# A helical minibinder against a Clostridium lysozyme

The binder covers a surface of strands and loops near the C-terminal end of a Clostridium lysozyme, where aromatic side chains lie among exposed backbone groups and a few charges. The structures and binding effects described here are model predictions, and experiments might show something different.

Target sequence: MKGIDVSNNNGNINFEKVKNDGVECCYIKATEGTTFKDGYLYTNYCNAKQNGLKVGFYHFLVGTSSPETQAHNFYNAIKDKSIDLIPMLDIEVNFDGLVDYVERFINRFKELSNMQIGIYTYTGFLSNLKGKFTEYLLWEANYNDKPWNLPSNSYTLVGHQYTEKGKVDGITGVCDVNEFNDGILLTSTKGEWIQDDTGYWYKHSDGSYVKCDWEKIDGEWYYFDYKGYRVTGWLHLTSNNQDYYFYSDGKMAHDCELWGTYKFDSNGVATKI

Starting binder: MDEELKELFDQLKILIEQVEEAIEDWREGEMTNEEFADYLRQQMANIRMVIKMIVDRIEEMAKQ

Structure prediction before any mutation:
């Protein structure tokens, strides 16, 4: 899947044009060091989401301040956002104790968020990691203009930043262009289904849960009632005047026909045959 | 009994039970008047849909 990565350096972006140019996902710079928050973080996030791009965030790691405080800076900047892609630690600065810094950042970020995290770096930098962190997914920069044409290494590759001089409709000047695989998709591994006497509800790792709304869980859509229990059977939503059907396990019916009387489109909308 | 029809009747029973539970939640202060009115509007629309599907299915069987 074609992706871009952006920061305040890209200025104002027309994400409708970006989407129409075949871009499917966007990594947005959130933070750097202990206090810096990218000035376009909110604007880029909102506009990318509104135009149907999958969104992720990255933090630029520096050696001049506590890795734990940097992890707090990153988490605080993204915790209120709808995140589609695994968060990324941008590792491009070498300094004494780098391996310890990276480990401490990752451990604290995982404690704070209960989220997966991957690493971004470039081919020539990998040796500075001393063969560590191979259990984390890698987004690798190598500006050879040939997606996935990378030297062998011990990492599981999920992305290749193959140019920094890309031309993408909706972006003034050049931008970073990437190819990603589905490994960058954030899995909902931090939630669990809870059954009680009333039904099933989905508890997120922070103890929260959805009410009166949709949630996509492990690739399937669910709807939750005002108490947070998943809906089964027929549902008519007054907000959009559409009809939906949910199987006994709560999954939304889509791309199918049932009973020979109803068909369901890719969005789960029912129409009578 | 027709399987589609059985499922619709089972769901109608559940929807009615859910309204009864919501009334109690509202009386106990777990919902504001505005939230409860919105809930009722939504839930009554769902009940009407299920009743219509039941009636339509029975009428189709009668024409058979």
């Amino acid at each position: 899947m074609k992706g871009i990565d952006v920061s305040n350096n890209n200025g104002n972006i027309n994400f409708e044009k970006v989407k129409n140019d075949g871009v499917e996902c966007c990594y947005i710079k959130a933070t750097e060091g202990t206090t810096f928050k990218d000035g376009y973080l909110y604007t880029n996030y909102c506009n990318a989401k509104q135009n149907g791009l999958k969104v992720g965030f990255y933090h630029f790691l520096v050696g001049t301040s506590s890795p734990e405080t940097q992890a707090h800076n990153f988490y605080n900047a993204i915790k209120d956002k709808s995140i589609d892609l695994i968060p990324m630690l941008d590792i491009e600065v070498n300094f004494d104790g780098l391996v310890d810094y990276v480990e401490r950042f990752i451990n604290r970020f995982k404690e704070l968020s209960n989220m997966q995290i991957g690493i971004y770096t470039y081919t020539g930098f990998l040796s500075n990691l001393k063969g560590k962190f191979t259990e984390y997914l890698l987004w690798e920069a190598n500006y050879n203009d040939k997606p996935w044409n990378l030297p062998s290494n011990s990492y599981t590759l999920v992305g290749h930043q193959y140019t920094e001089k890309g031309k993408v409709d909706g972006i003034t000047g050049v931008c970073d262009v990437n190819e990603f695989n589905d490994g960058i998709l954030l899995t909902s591994t931090k939630g669990e289904w809870i059954q009680d006497d009333t039904g099933y509800w989905y508890k997120h790792s922070d103890g929260s849960y959805v009410k009166c709304d949709w949630e996509k869980i492990d690739g399937e859509w669910y709807y939750f009632d005002y108490k947070g229990y998943r809906v089964t059977g027929w549902l008519h939503l007054t907000s959009n005047n559409q009809d939906y059907y949910f199987y006994s396990d709560g999954k939304m019916a889509h791309d199918c026909e049932l009973w020979g009387t109803y068909k369901f489109d890719s969005n789960g909308v029912a129409t009578k045959i | 009994m027709d399987e589609e029809l059985k499922e619709l009747f089972d769901q109608l029973k559940i929807l009615i039970e859910q309204v009864e539970e919501a009334i109690e939640d509202w009386r106990e202060g777990e919902m504001t008047n505005e939230e409860f009115a919105d809930y009722l509007r939504q839930q009554m629309a769902n009940i009407r849909m299920v009743i219509k599907m039941i009636v339509d299915r029975i009428e189709e069987m009668a024409k058979q």

The binder has 64 residues and meets this surface with two helices and their connecting loop. Below, residues numbered up to 64 are the binder's, and those above 200 are the target's.

## Candidate 1: Asp21

Aspartate in place of Glu21 leaves predicted binding essentially unchanged. On the first helix, either acid only grazes the target's Tyr226 and Lys227, so shortening the side chain has little to disturb. The starting binder stays.

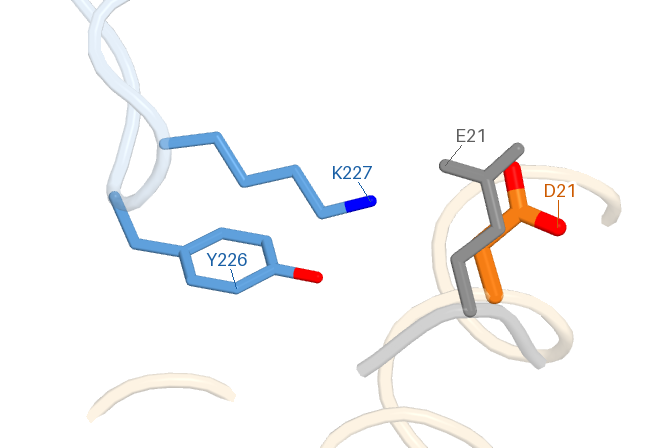
Aspartate (new, orange) in place of Glu21 (old, gray), beside the target's Tyr226 and Lys227 (blue). Only one of the repeated predictions is pictured each time, with dashes for its possible hydrogen bonds; a bond that most other predictions lack is treated as absent in the text.

## Candidate 2: Ile53

The variant with isoleucine in place of Met53, set against the starting design, is a stronger predicted binder. On the second helix, methionine lies against the target's Trp234 and Tyr262. Isoleucine keeps only Trp234 in this model, and Glu7 loses its hydrogen bond to Tyr245. These losses do not explain the gain, though a stiffer, branched side chain may give up less freedom on binding. Ile53 is carried forward.

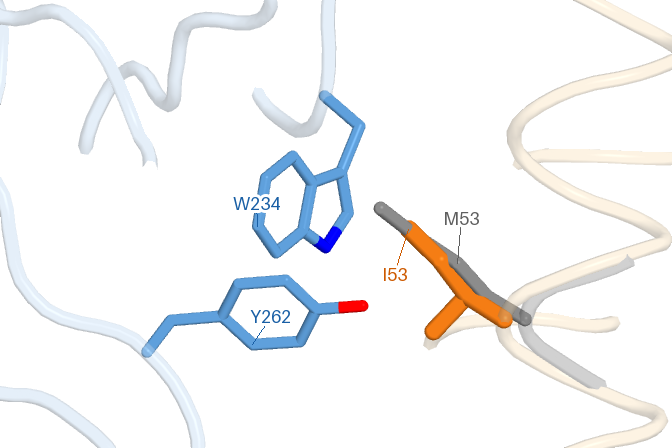
Isoleucine in place of Met53, with the target's Trp234 and Tyr262.

## Candidate 3: Thr46 and Leu49

Threonine in place of Asn46, together with leucine in place of Met49, likely favors complex formation. Both second-helix positions lose contact with the target's Leu235. Threonine preserves the hydrogen bond to the His236 backbone, leucine still covers Trp234, His236 and Asp243, and Ala45 now meets His236. The shorter side chains may seat the helix more snugly, but neither can be credited alone. Both are kept.

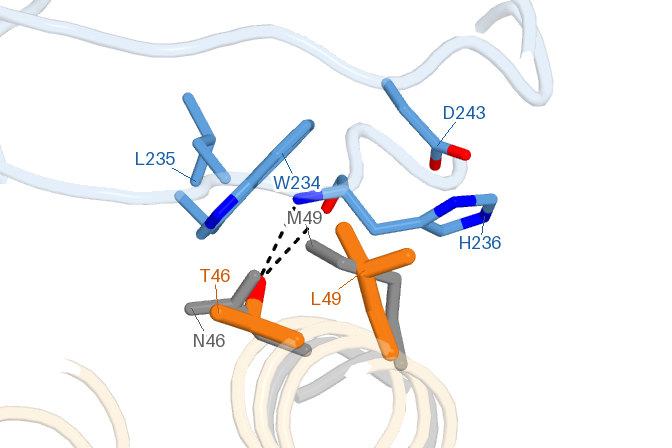
Threonine in place of Asn46 and leucine in place of Met49, with the target's Trp234, Leu235, His236 and Asp243.

## Candidate 4: Val11, Trp22 and Asp60

With valine in place of Gln11, tryptophan in place of Ala22 and aspartate in place of Glu60, predicted binding suffers badly. On the first helix, Gln11 rests on the target's Gly233 and Trp234 and hydrogen-bonds to the Trp234 backbone, while Ala22 sits against Tyr226. On the second, Glu60 skims Lys272. None of the replacements holds a lasting contact, and Asp25 loses its hydrogen bond to Tyr226. The first-helix losses plausibly matter most.

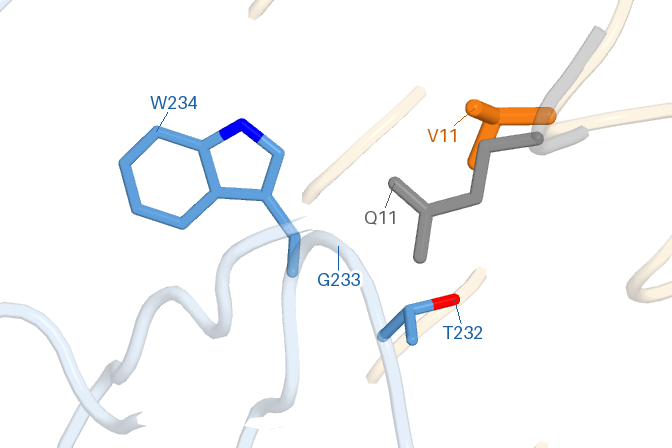
Valine in place of Gln11, with the target's Thr232, Gly233 and Trp234.

## Candidate 5: Trp31 and Met46

Carrying tryptophan in place of Met31 and methionine in place of Thr46, the binder is probably much weaker than the best design so far. Loop position 31 still touches the target's Tyr226, but position 46 trades its backbone hydrogen bond for packing against Leu235 and His236. Ala22 parts from Tyr226, and Leu49 from His236, suggesting that the added bulk displaces neighbors.

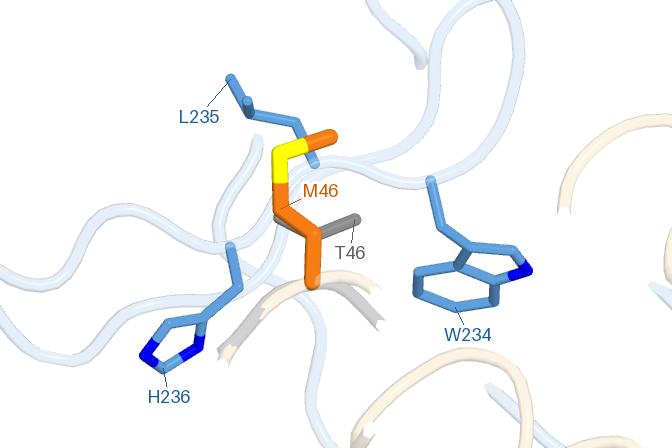
Methionine in place of Thr46, with the target's Trp234, Leu235 and His236.

## Candidate 6: Tyr4 and Leu39

Tyrosine in place of Glu4 and leucine in place of Tyr39 are expected to leave affinity intact. Early in the first helix, Tyr4 keeps the contact with the target's Trp259 and adds a hydrogen bond to Trp234. On the second, Leu39 meets Tyr226 as tyrosine does. An extra hydrogen bond need not help, since it replaces bonds to water. Neither edit is kept.

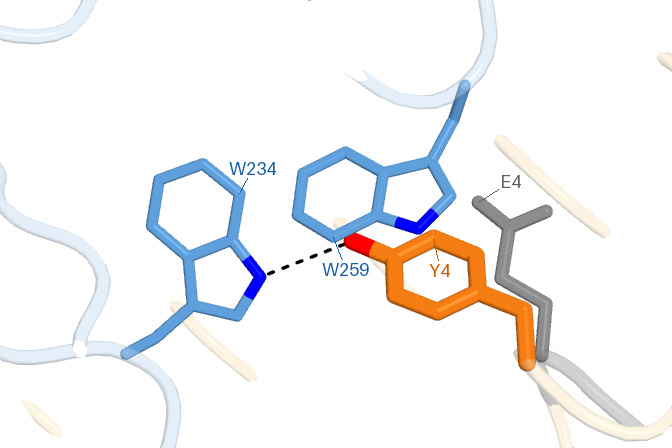
Tyrosine in place of Glu4 near the target's Trp234 and Trp259, with the old binder overlaid on the new pose.

## Candidate 7: Leu11 and Ala39

Leucine in place of Gln11, with alanine in place of Tyr39, weakens predicted binding. Leucine retains the packing against the target's Gly233 and Trp234, but its side chain cannot hydrogen-bond to the backbone. Ala39 still reaches Tyr226, which gains a hydrogen bond with the Ala22 backbone. The missing glutamine bond, the smaller surface at position 39, or both could be responsible.

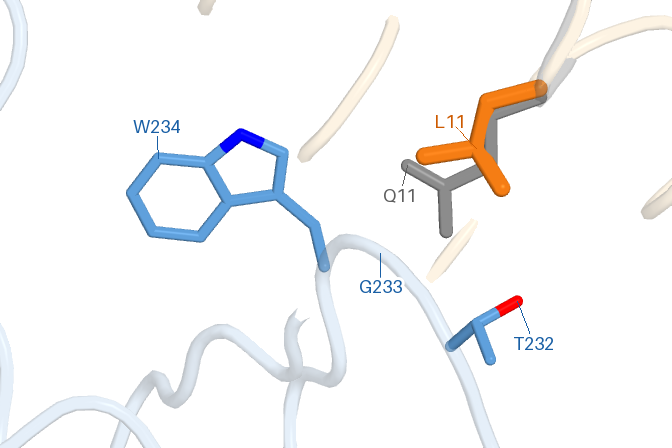
Leucine in place of Gln11, with the target's Thr232, Gly233 and Trp234.

## Candidate 8: Val25 and Leu45

The variant with valine in place of Asp25 and leucine in place of Ala45 is predicted to match the best design so far. Valine, on the first helix, gives up a hydrogen bond to the target's Tyr226 and a salt bridge with Lys227. Leu45 stays against His236, but Leu49 loses that contact and Gln42 loses its bond to the His236 backbone. New packing may compensate, with Arg41 on Thr238 and Gln42 on Leu235 and Thr238. The pair is set aside.

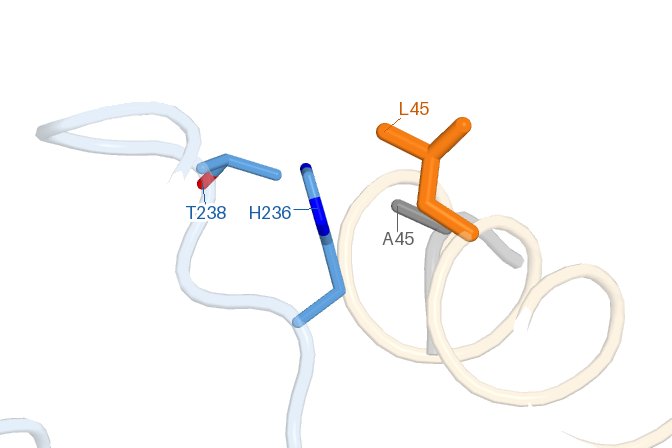
Leucine in place of Ala45, with the target's His236 and Thr238.

## Candidate 9: Ala21 and Leu39

Alanine in place of Glu21, with leucine in place of Tyr39, likely leaves complex formation unaffected. In the best design so far, Glu21 forms a salt bridge with the target's Lys227. Alanine removes it, while leucine maintains the Tyr226 contact. The bridge seems dispensable, as surface charge pairs often are. Neither edit is adopted.

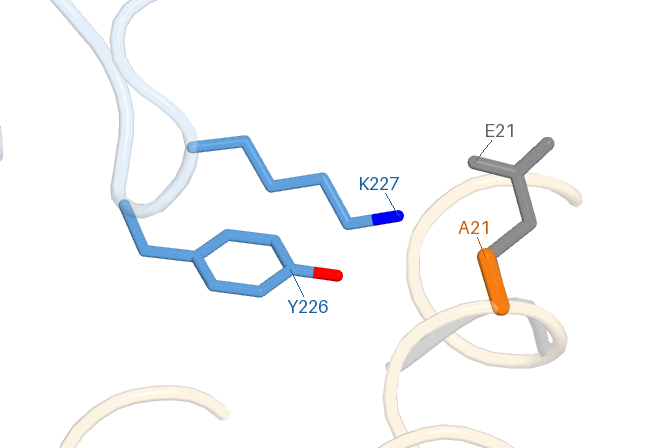
Alanine in place of Glu21, with the target's Tyr226 and Lys227.

## Candidate 10: Phe53

With phenylalanine in place of Ile53, predicted binding suffers. In this comparison, both side chains touch the target's Trp234 and Tyr262. Glu7 regains its bond to Tyr245, and Lys52 no longer sits near the like-charged Lys272, so the contacts do not explain the decline. The broad ring may simply fit less well.

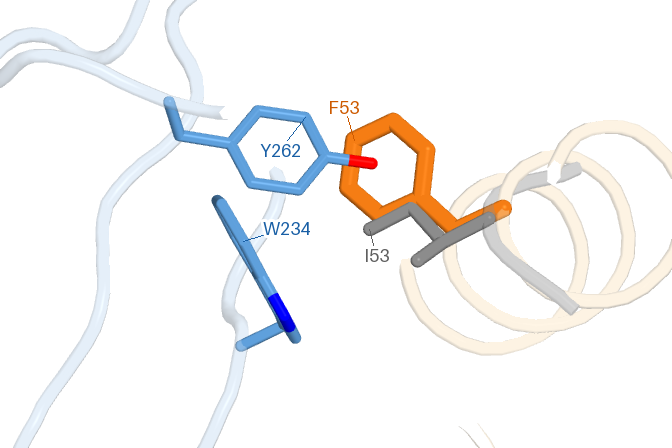
Phenylalanine in place of Ile53, with the target's Trp234 and Tyr262.

## Candidate 11: Ser46

Carrying serine in place of Thr46, the binder is probably weaker than the best design so far. Both residues hydrogen-bond to the target's His236 backbone. The difference is threonine's methyl group, which may fill space or hold the hydroxyl in a useful orientation.

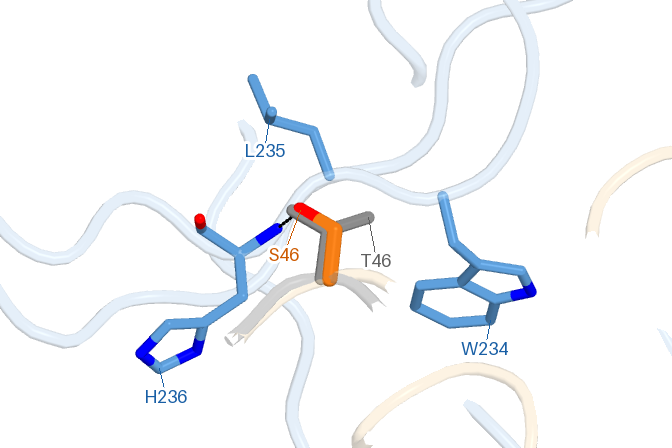
Serine in place of Thr46, with the target's Trp234, Leu235 and His236.

## Candidate 12: Leu4, Lys21 and His39

Leucine in place of Glu4, lysine in place of Glu21 and histidine in place of Tyr39 are expected to leave affinity about the same. Positions 4 and 39 stay against the target's Trp259 and Tyr226, respectively. Position 21 loses its salt bridge with Lys227, while Glu7 bonds to Tyr245. These positions appear tolerant, although opposing effects could cancel. The edits are not kept.

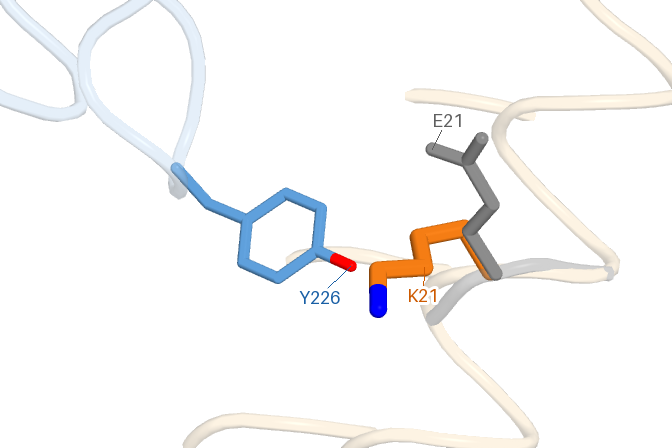
Lysine in place of Glu21 near the target's Tyr226, with the old binder overlaid on the new pose.

## Candidate 13: Phe45

Phenylalanine in place of Ala45 leaves modelled binding essentially unchanged. Like alanine, the ring rests on the target's His236, but Leu49 loses its contact there. Gln42 exchanges hydrogen bonds to the His236 backbone and Thr238 for packing against Leu235 and Thr238. Bulk here seems to rearrange contacts without net benefit, and Ala45 stays.

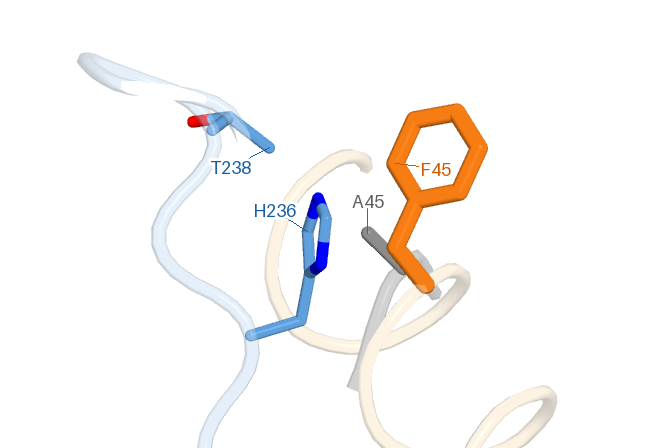
Phenylalanine in place of Ala45, with the target's His236 and Thr238.

## Candidate 14: Thr25, Ser46 and Val53

The variant with threonine in place of Asp25, serine in place of Thr46 and valine in place of Ile53 is a weaker predicted binder than the best design so far. Position 25 loses its polar links to the target's Tyr226 and Lys227, and Ala22 leaves Tyr226. Serine keeps the His236 backbone bond, and valine adds Trp259 to its aromatic partners. Glu7, Leu8 and Leu49 also gain contacts. Because serine alone is unfavorable, the other two edits need not be at fault.

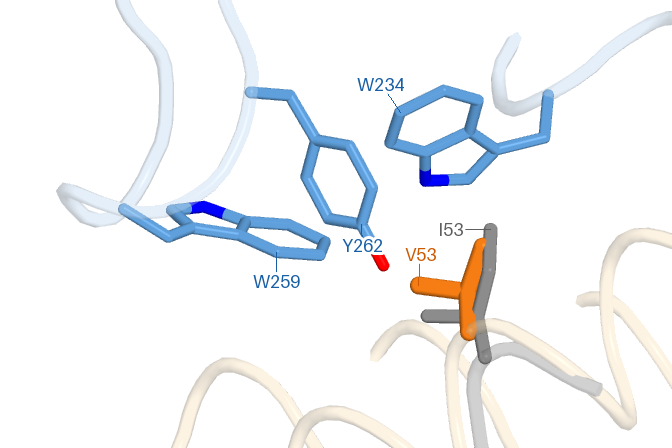
Valine in place of Ile53, with the target's Trp234, Trp259 and Tyr262.

## Candidate 15: Trp11 and Arg22

Tryptophan in place of Gln11, with arginine in place of Ala22, likely disfavors complex formation strongly. Tryptophan lies on the target's Thr232 and Gly233, losing glutamine's packing and backbone bond with Trp234. Position 22 shifts from Tyr226 to Lys227, bringing positive charges together, and the Glu21 salt bridge disappears. Either edit could be costly.

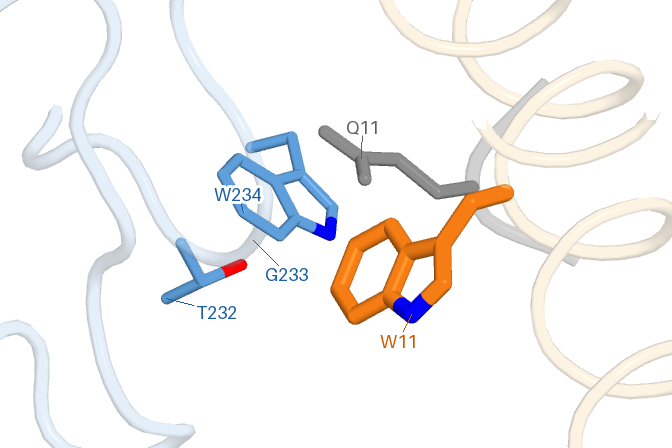
Tryptophan in place of Gln11, with the target's Thr232, Gly233 and Trp234.

## Candidate 16: Lys22, Trp39 and Ala42

With lysine in place of Ala22, tryptophan in place of Tyr39 and alanine in place of Gln42, computed binding falls sharply. On the second helix, Gln42 touches the target's Leu237 and hydrogen-bonds to the His236 backbone and to both backbone and side chain of Thr238. Alanine merely brushes Thr238. Lys22 and Trp39 still meet Tyr226 but may crowd it, since Asp25 loses its bond there and Met31 its packing. New hydrogen bonds from Glu4 to Trp259 and Asp56 to Tyr262 apparently cannot compensate.

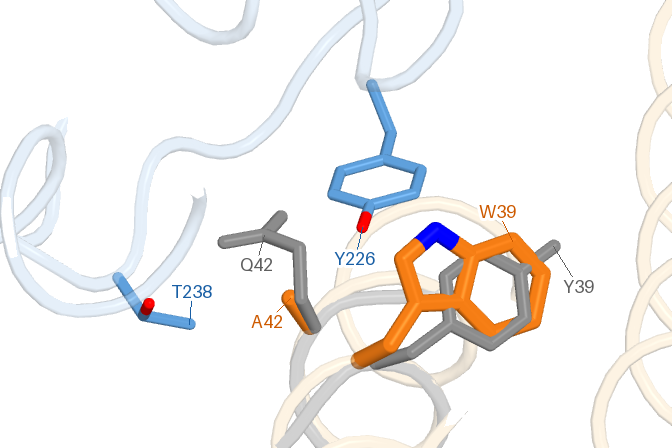
Alanine in place of Gln42 and tryptophan in place of Tyr39 near the target's Tyr226 and Thr238, with the old binder overlaid on the new pose.

## Candidate 17: Ile4, Arg14 and Phe39

Carrying isoleucine in place of Glu4, arginine in place of Ile14 and phenylalanine in place of Tyr39, the binder is probably stronger than the best design so far. Positions 4 and 39 keep their target partners, Trp259 and Tyr226. On the first helix, Arg14 just reaches Thr232, whereas Ile14 has no stable contact. Such small contact changes neither explain the gain nor single out an edit. All three are carried forward.

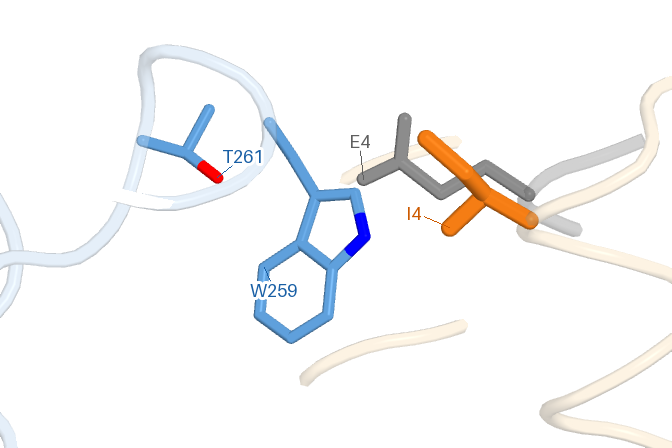
Isoleucine in place of Glu4, with the target's Trp259 and Thr261.

## Candidate 18: Asp8 and Phe50

Aspartate in place of Leu8 and phenylalanine in place of Val50 are expected to lower affinity greatly. The original residues, one on each helix, lightly touch the target's Trp234. Aspartate loses that contact while phenylalanine presses against the ring. Gln11 stops packing against Trp234, and Ile53 against Tyr262. A charge in nonpolar surroundings, excess bulk, or both may disrupt this cluster. The pair is dropped.

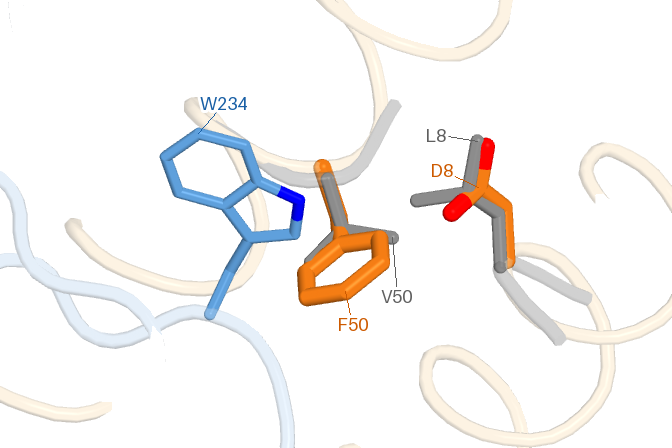
Aspartate in place of Leu8 and phenylalanine in place of Val50, with the target's Trp234.

## The final design and what this target wants

Candidate 17 is the best overall and is predicted to bind far better than the start, with a confidently modelled interface. It carries Ile4, Arg14, Phe39, Thr46, Leu49 and Ile53.

Final binder: MDEILKELFDQLKRLIEQVEEAIEDWREGEMTNEEFADFLRQQMATIRLVIKIIVDRIEEMAKQ

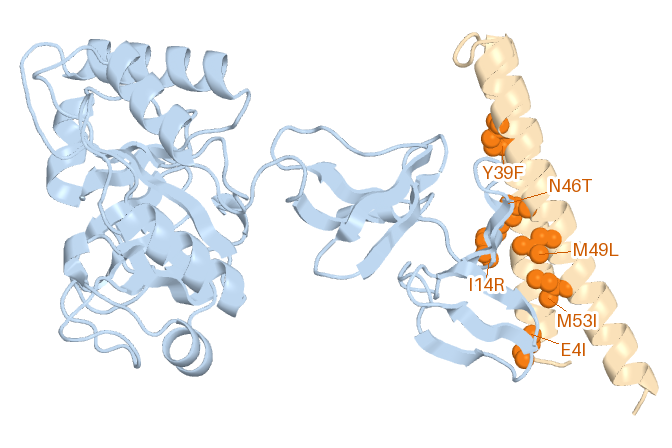
The final complex, with the target pale blue, the binder pale orange and side chains that differ from the start as orange spheres.

The predictions favor polar side chains that hydrogen-bond to the target's backbone between Thr232 and Thr238: glutamine at binder positions 11 and 42, and threonine at 46. Around the target's Trp234, they favor medium-sized aliphatic residues, leucine at 49 and isoleucine at 53. Single edits support the choices at 46 and 53, while the others rest on combined edits.

Near the target's Tyr226, the favored design keeps a small alanine at 22, alongside Met31 and Phe39. Positions 4, 21, 39 and 45 accept varied side chains, and the salt bridges to Lys227 appear individually optional. The predictions argue against removing either glutamine, against serine at 46 or phenylalanine at 53, and against combinations that put bulk at 22, 31, 46 or 50 or a negative charge at 8.